Client: A tryptophan on one of the helices stands out at this site on a MarR family DNA-binding transcriptional regulator from Microbacteriaceae. The target sequence is MSESVDDWPLGRLLSMAARLVEHSWNDALEQRGLTHAGLIALHFLDAGPLNQTELARSARVENQTMSRTVERLEREGLVRREADPRDRRRQIVSRTEAGTAAWASTRDLEAELFPRLEHPDHLRAQLIEIIHRSSEGRW

The starting nanobody, numbered sequentially rather than by an antibody scheme, is QVQLQESGGGLVQPGGSLRLSCAASGSTFFIYDMGWYRQAPGKQRELVAAITSGGSTDYADSVKGRFTISRDNAKNTVYLQMNSLKPEDTAVYYCTALFIPFLYGYWGQGTQVTVSS

A model of the two together, with the target as the first chain:
Amino acid sequence: MSESVDDWPLGRLLSMAARLVEHSWNDALEQRGLTHAGLIALHFLDAGPLNQTELARSARVENQTMSRTVERLEREGLVRREADPRDRRRQIVSRTEAGTAAWASTRDLEAELFPRLEHPDHLRAQLIEIIHRSSEGRW
Amino acid sequence: QVQLQESGGGLVQPGGSLRLSCAASGSTFFIYDMGWYRQAPGKQRELVAAITSGGSTDYADSVKGRFTISRDNAKNTVYLQMNSLKPEDTAVYYCTALFIPFLYGYWGQGTQVTVSS
């Protein structure tokens, strides 16, 4: 007896489908020169410039990881680093116009990558029902 | 799209307390990591407190022991209880929401907190 996807219970199907869609999204980010940490950094920089230490804290990554992330973003022209006028040993990171455009371009990426389905509205309704039923203990 | 609305700011004397609220639109609030940031004039925005969708919290060193972040998923609201306020806490306080898997991120409009005699 082979184990086929057709025989999987709904919970396993849902878990596997979600992982595969997320993997495709992460692959598309990598093709754009982005990582999860990079995209998170661009989000926080939307509100204005930040130093690298604060970016690392906001993105919940090590300072070394954020330093590499900022280097990559700068190489891609998505952020700019400048010396802090108050303390020239510190770097202030800001988002460029290209960084703003890159962040915006990912807003619809999930929809572009999602598999084409015959009846997407029915799936949408069922997923919403699952989310509501699973998210509340008293509703 | 999620919209965030802060409230509860105001003028308070040093040593006083305020409770900030951030109400989120939409039925999916429980999936978001939430945070409070603040920005004083001429300074960069900084993290004050964060709470994950699972309830784990983190605080800036400058506010530990004085501020408490909490969430009420039934009311789609995150709170920041601020005690023992100091003039250095004067800033605009912003709420943020972040959903990591596909990185949906949002900022509120901010609420002013002024600590002054």

Consultant: That tryptophan is the target's W25, beside the binder's CDR3 loop. All structures and outcomes here are computed predictions, with nothing measured in a lab.

Client: What comes of A50Y in CDR2 with L103S in CDR3?

Consultant: The design scores above the start and becomes the baseline. Y50 rests against target R60, which alanine only grazed. S103 gives up leucine's contacts with target W25 and R107, stays against L39 and I40, and hydrogen-bonds to H36. This design cannot divide the credit between the swaps.

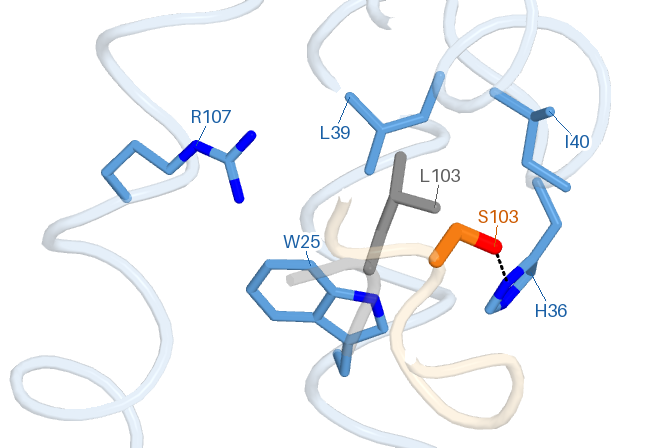
L103S near target W25, H36, L39, I40 and R107, with the old side chain gray, the new one orange and target residues blue. Throughout, dashed lines are the polar contacts of just the one model drawn; the text follows the consensus of the predictions, so the two can differ.

Client: And G105F, in CDR3?

Consultant: Computed binding goes down sharply. Glycine's backbone hydrogen-bonds to target R107, whereas the phenylalanine design has no reliable placement. There may be no room for a side chain.

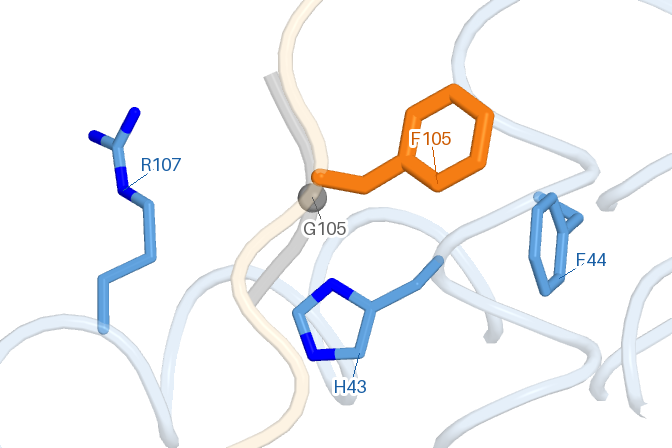
G105F with target H43, F44 and R107.

Client: What about Y50A?

Consultant: It scores far below the baseline. The ring that lay against target R60 is gone, and the complex becomes uncertain. Tyrosine evidently matters in this background, perhaps by giving arginine a flat face to lean on.

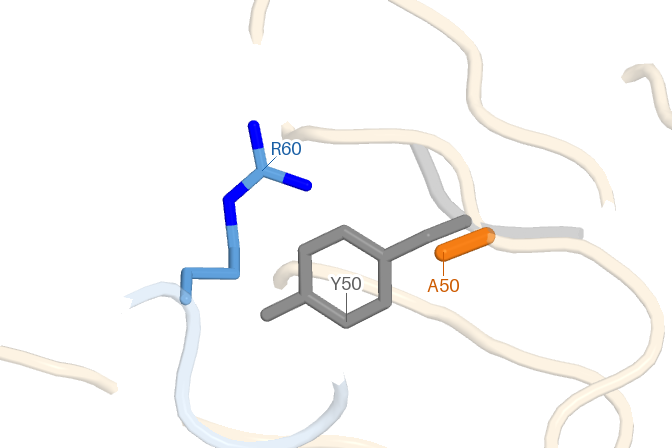
Y50A beside target R60.

Client: How does Y104Q in CDR3 fare?

Consultant: Computed binding goes up, making this the baseline. Tyrosine touched target W25 and hydrogen-bonded to E110. Glutamine keeps the W25 contact and bonds instead to R107 and to T106, including its backbone. A slim, neutral amide seems to suit this polar spot.

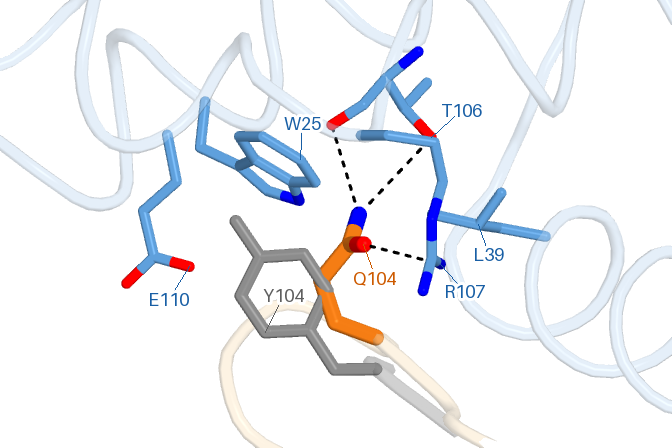
Y104Q among target W25, L39, T106, R107 and E110.

Client: And Q104E?

Consultant: That scores below the baseline. Glutamate loses glutamine's contacts and only brushes target W103, while binder S103 loses its bond to target H36. Glutamate cannot donate a hydrogen bond as the amide does, and target E110 may repel it.

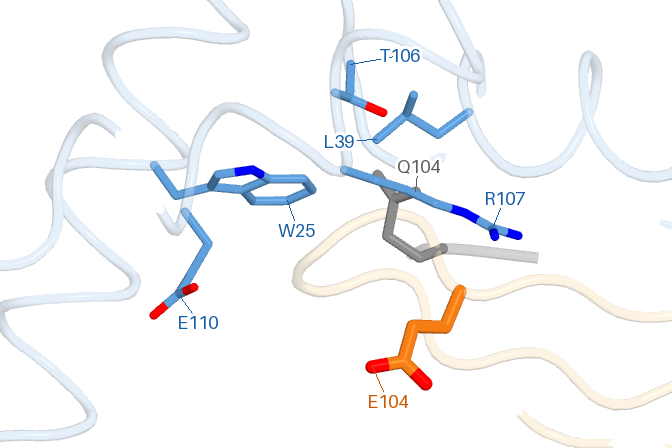
Q104E among target W25, L39, T106, R107 and E110.

Client: What happens with Y50L plus L98V in CDR3?

Consultant: Computed binding drops a long way. Y50 lay against target R60 and L98 against target I40, but the new design has no dependable pose. Losing the ring or shortening the leucine could each be responsible.

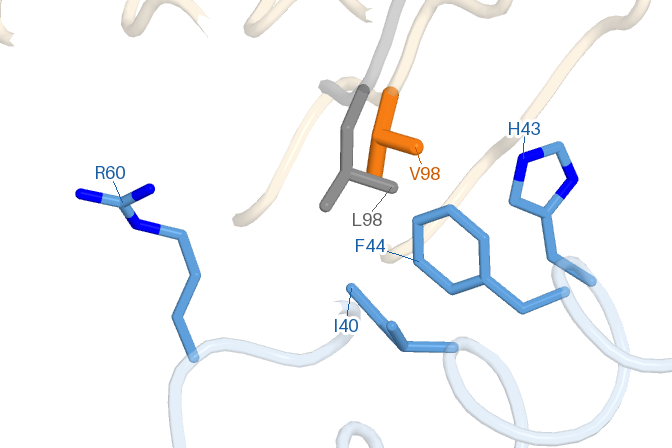
L98V with target I40, H43, F44 and R60.

Client: Suppose the swap is S103L?

Consultant: It scores far below the baseline. Serine nestled against target L39 and I40 and bonded to H36, and with leucine the placement is uncertain. The start accommodated leucine, so the need for a small hydroxyl probably depends on the other swaps.

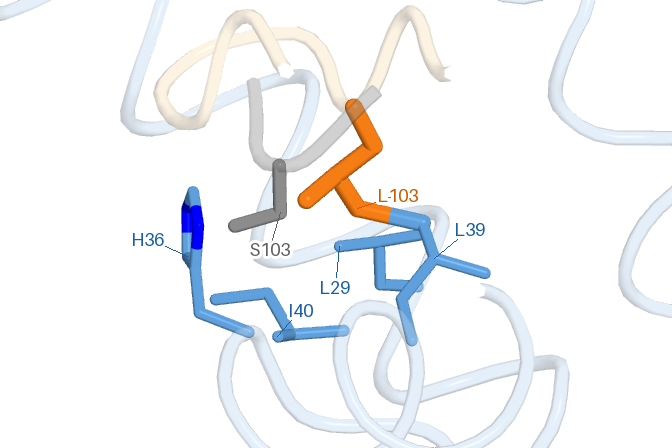
S103L near target L29, H36, L39 and I40.

Client: And G105T?

Consultant: Computed binding goes down steeply, with no trustworthy pose to show glycine's backbone bond to target R107. Since both threonine and phenylalanine fare badly, I infer tight space or a backbone shape that favors glycine.

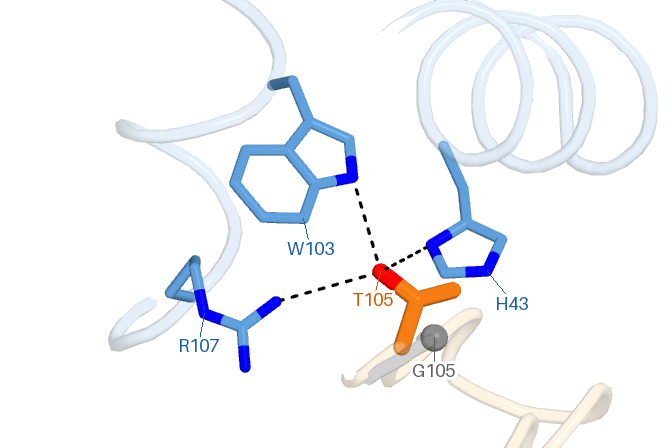
G105T with target H43, W103 and R107.

Client: What does Y106W in CDR3 do?

Consultant: It scores far above the baseline and takes its place. Tyrosine only skimmed target H43 and R107, while tryptophan settles against R107, plausibly because its broad ring suits arginine's flat, charged end. Binder L98 also gains contact with target H43. Binder Q104 loses its bonds to target R107 and the T106 side chain, so those appear dispensable.

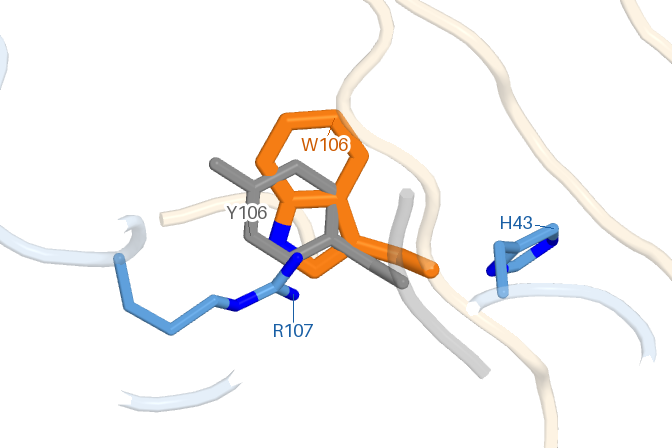
Y106W beside target H43 and R107.

Client: How about D58K in CDR2 with P101D in CDR3?

Consultant: Computed binding falls heavily, and no convincing pose remains. D58 formed a salt bridge with target R60, which lysine would be expected to repel. P101 hardly met target E22 and H36, but may have shaped the loop. Neither swap can be singled out.

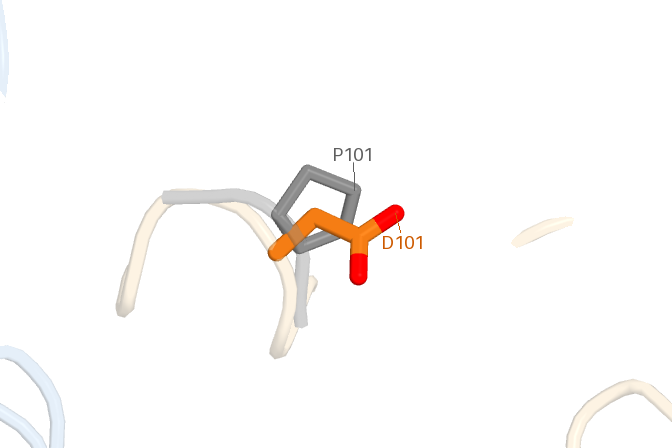
P101D, with no target residue close enough to draw.

Client: And S103L together with W106Q?

Consultant: The pair scores far below the baseline. Leucine still touches target L39 and I40 but loses H36. Glutamine leaves target R107 and only grazes H43, and binder Q104 loses contact with target W25. Leucine alone was already costly, so glutamine's share is unclear.

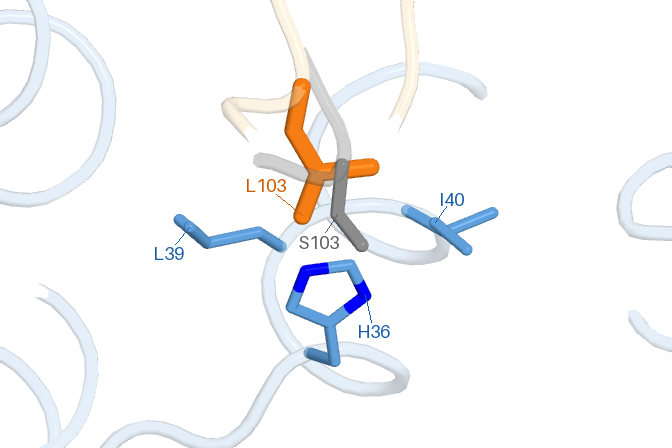
S103L near target H36, L39 and I40.

Client: What of F102R in CDR3?

Consultant: It scores about level, so the baseline stays. Phenylalanine touched target E22, W25 and E110. Arginine keeps the W25 contact and the backbone hydrogen bond to it, drops E22, and forms a salt bridge with E110. The charge pairing may offset the lost ring.

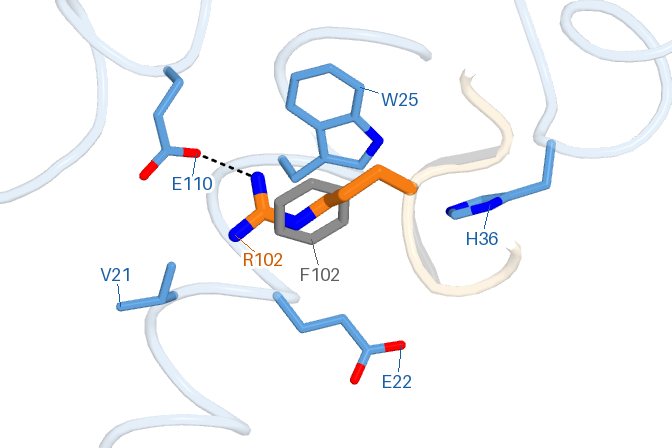
F102R among target V21, E22, W25, H36 and E110.

Client: And G54L in CDR2?

Consultant: Computed binding is essentially unchanged, and the swap is not kept. Neither residue makes lasting contact with the target, which probably explains the indifference.

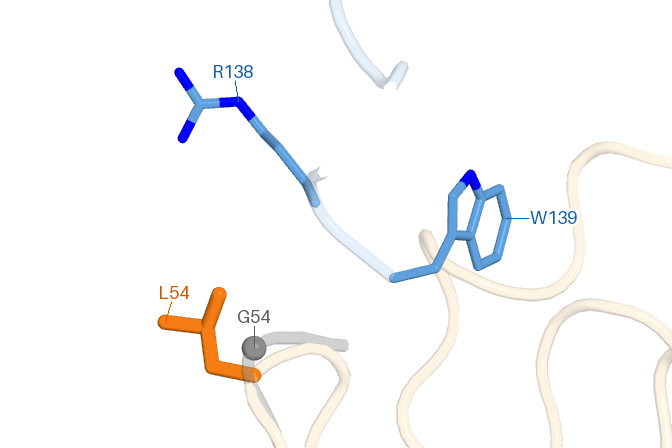
G54L with target R138 and W139.

Client: Where does Q104Y land?

Consultant: It scores below the baseline. Tyrosine keeps glutamine's W25 contact and T106 backbone bond on the target, and adds R107 and E110. However, binder W106 loses target R107, and binder N73 loses target W139. The bulkier ring may displace its neighbor from the arginine.

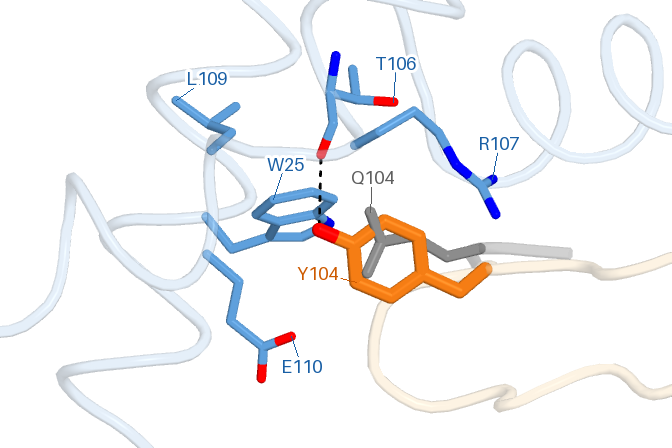
Q104Y among target W25, T106, R107, L109 and E110.

Client: What about D58Y?

Consultant: Computed binding goes down. Tyrosine trades the salt bridge with target R60 for contact and a hydrogen bond with R57. Binder D33 picks up a bridge to R60, but binder L98 loses target I40. The rearrangement apparently fails to make up for losing aspartate here.

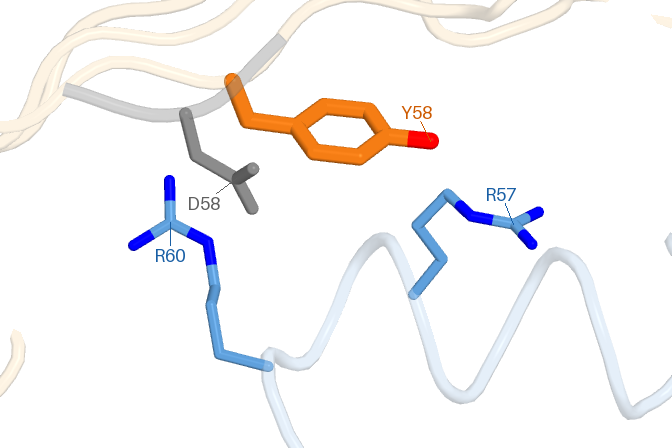
D58Y beside target R57 and R60.

Client: Which design is best overall?

Consultant: The one carrying A50Y, L103S, Y104Q and Y106W, which scores far above the start with a confidently predicted interface. Its sequence is QVQLQESGGGLVQPGGSLRLSCAASGSTFFIYDMGWYRQAPGKQRELVAYITSGGSTDYADSVKGRFTISRDNAKNTVYLQMNSLKPEDTAVYYCTALFIPFSQGWWGQGTQVTVSS

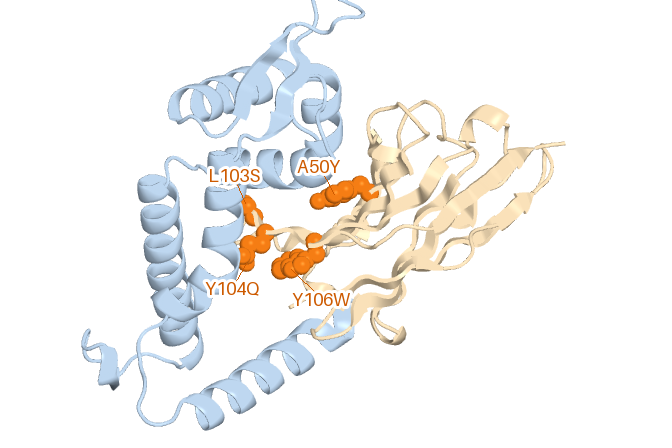
The whole final complex, with the target pale blue, the binder pale orange and side chains that differ from the start as orange spheres.

Client: So what does this target want from a binder?

Consultant: The predictions favor aromatic rings against its arginines: binder Y50 at R60, with D58 supplying an opposite charge, and binder W106 at R107. In CDR3 they favor a small, hydrogen-bonding S103 at target H36, a neutral Q104 between target W25 and T106, and glycine at 105. Position 102 accepts phenylalanine or arginine against target W25 and E110.

Binder L98 and W107 cover the target's I40, H43 and F44 patch, with Y37 alongside, and binder F30 meets target I131, S135 and W139. None of these is tested alone.

The predictions argue against adding a side chain at 105, removing the ring at 50, or placing leucine at 103 in this background. Glutamate or tyrosine at 104 and tyrosine at 58 carry smaller costs.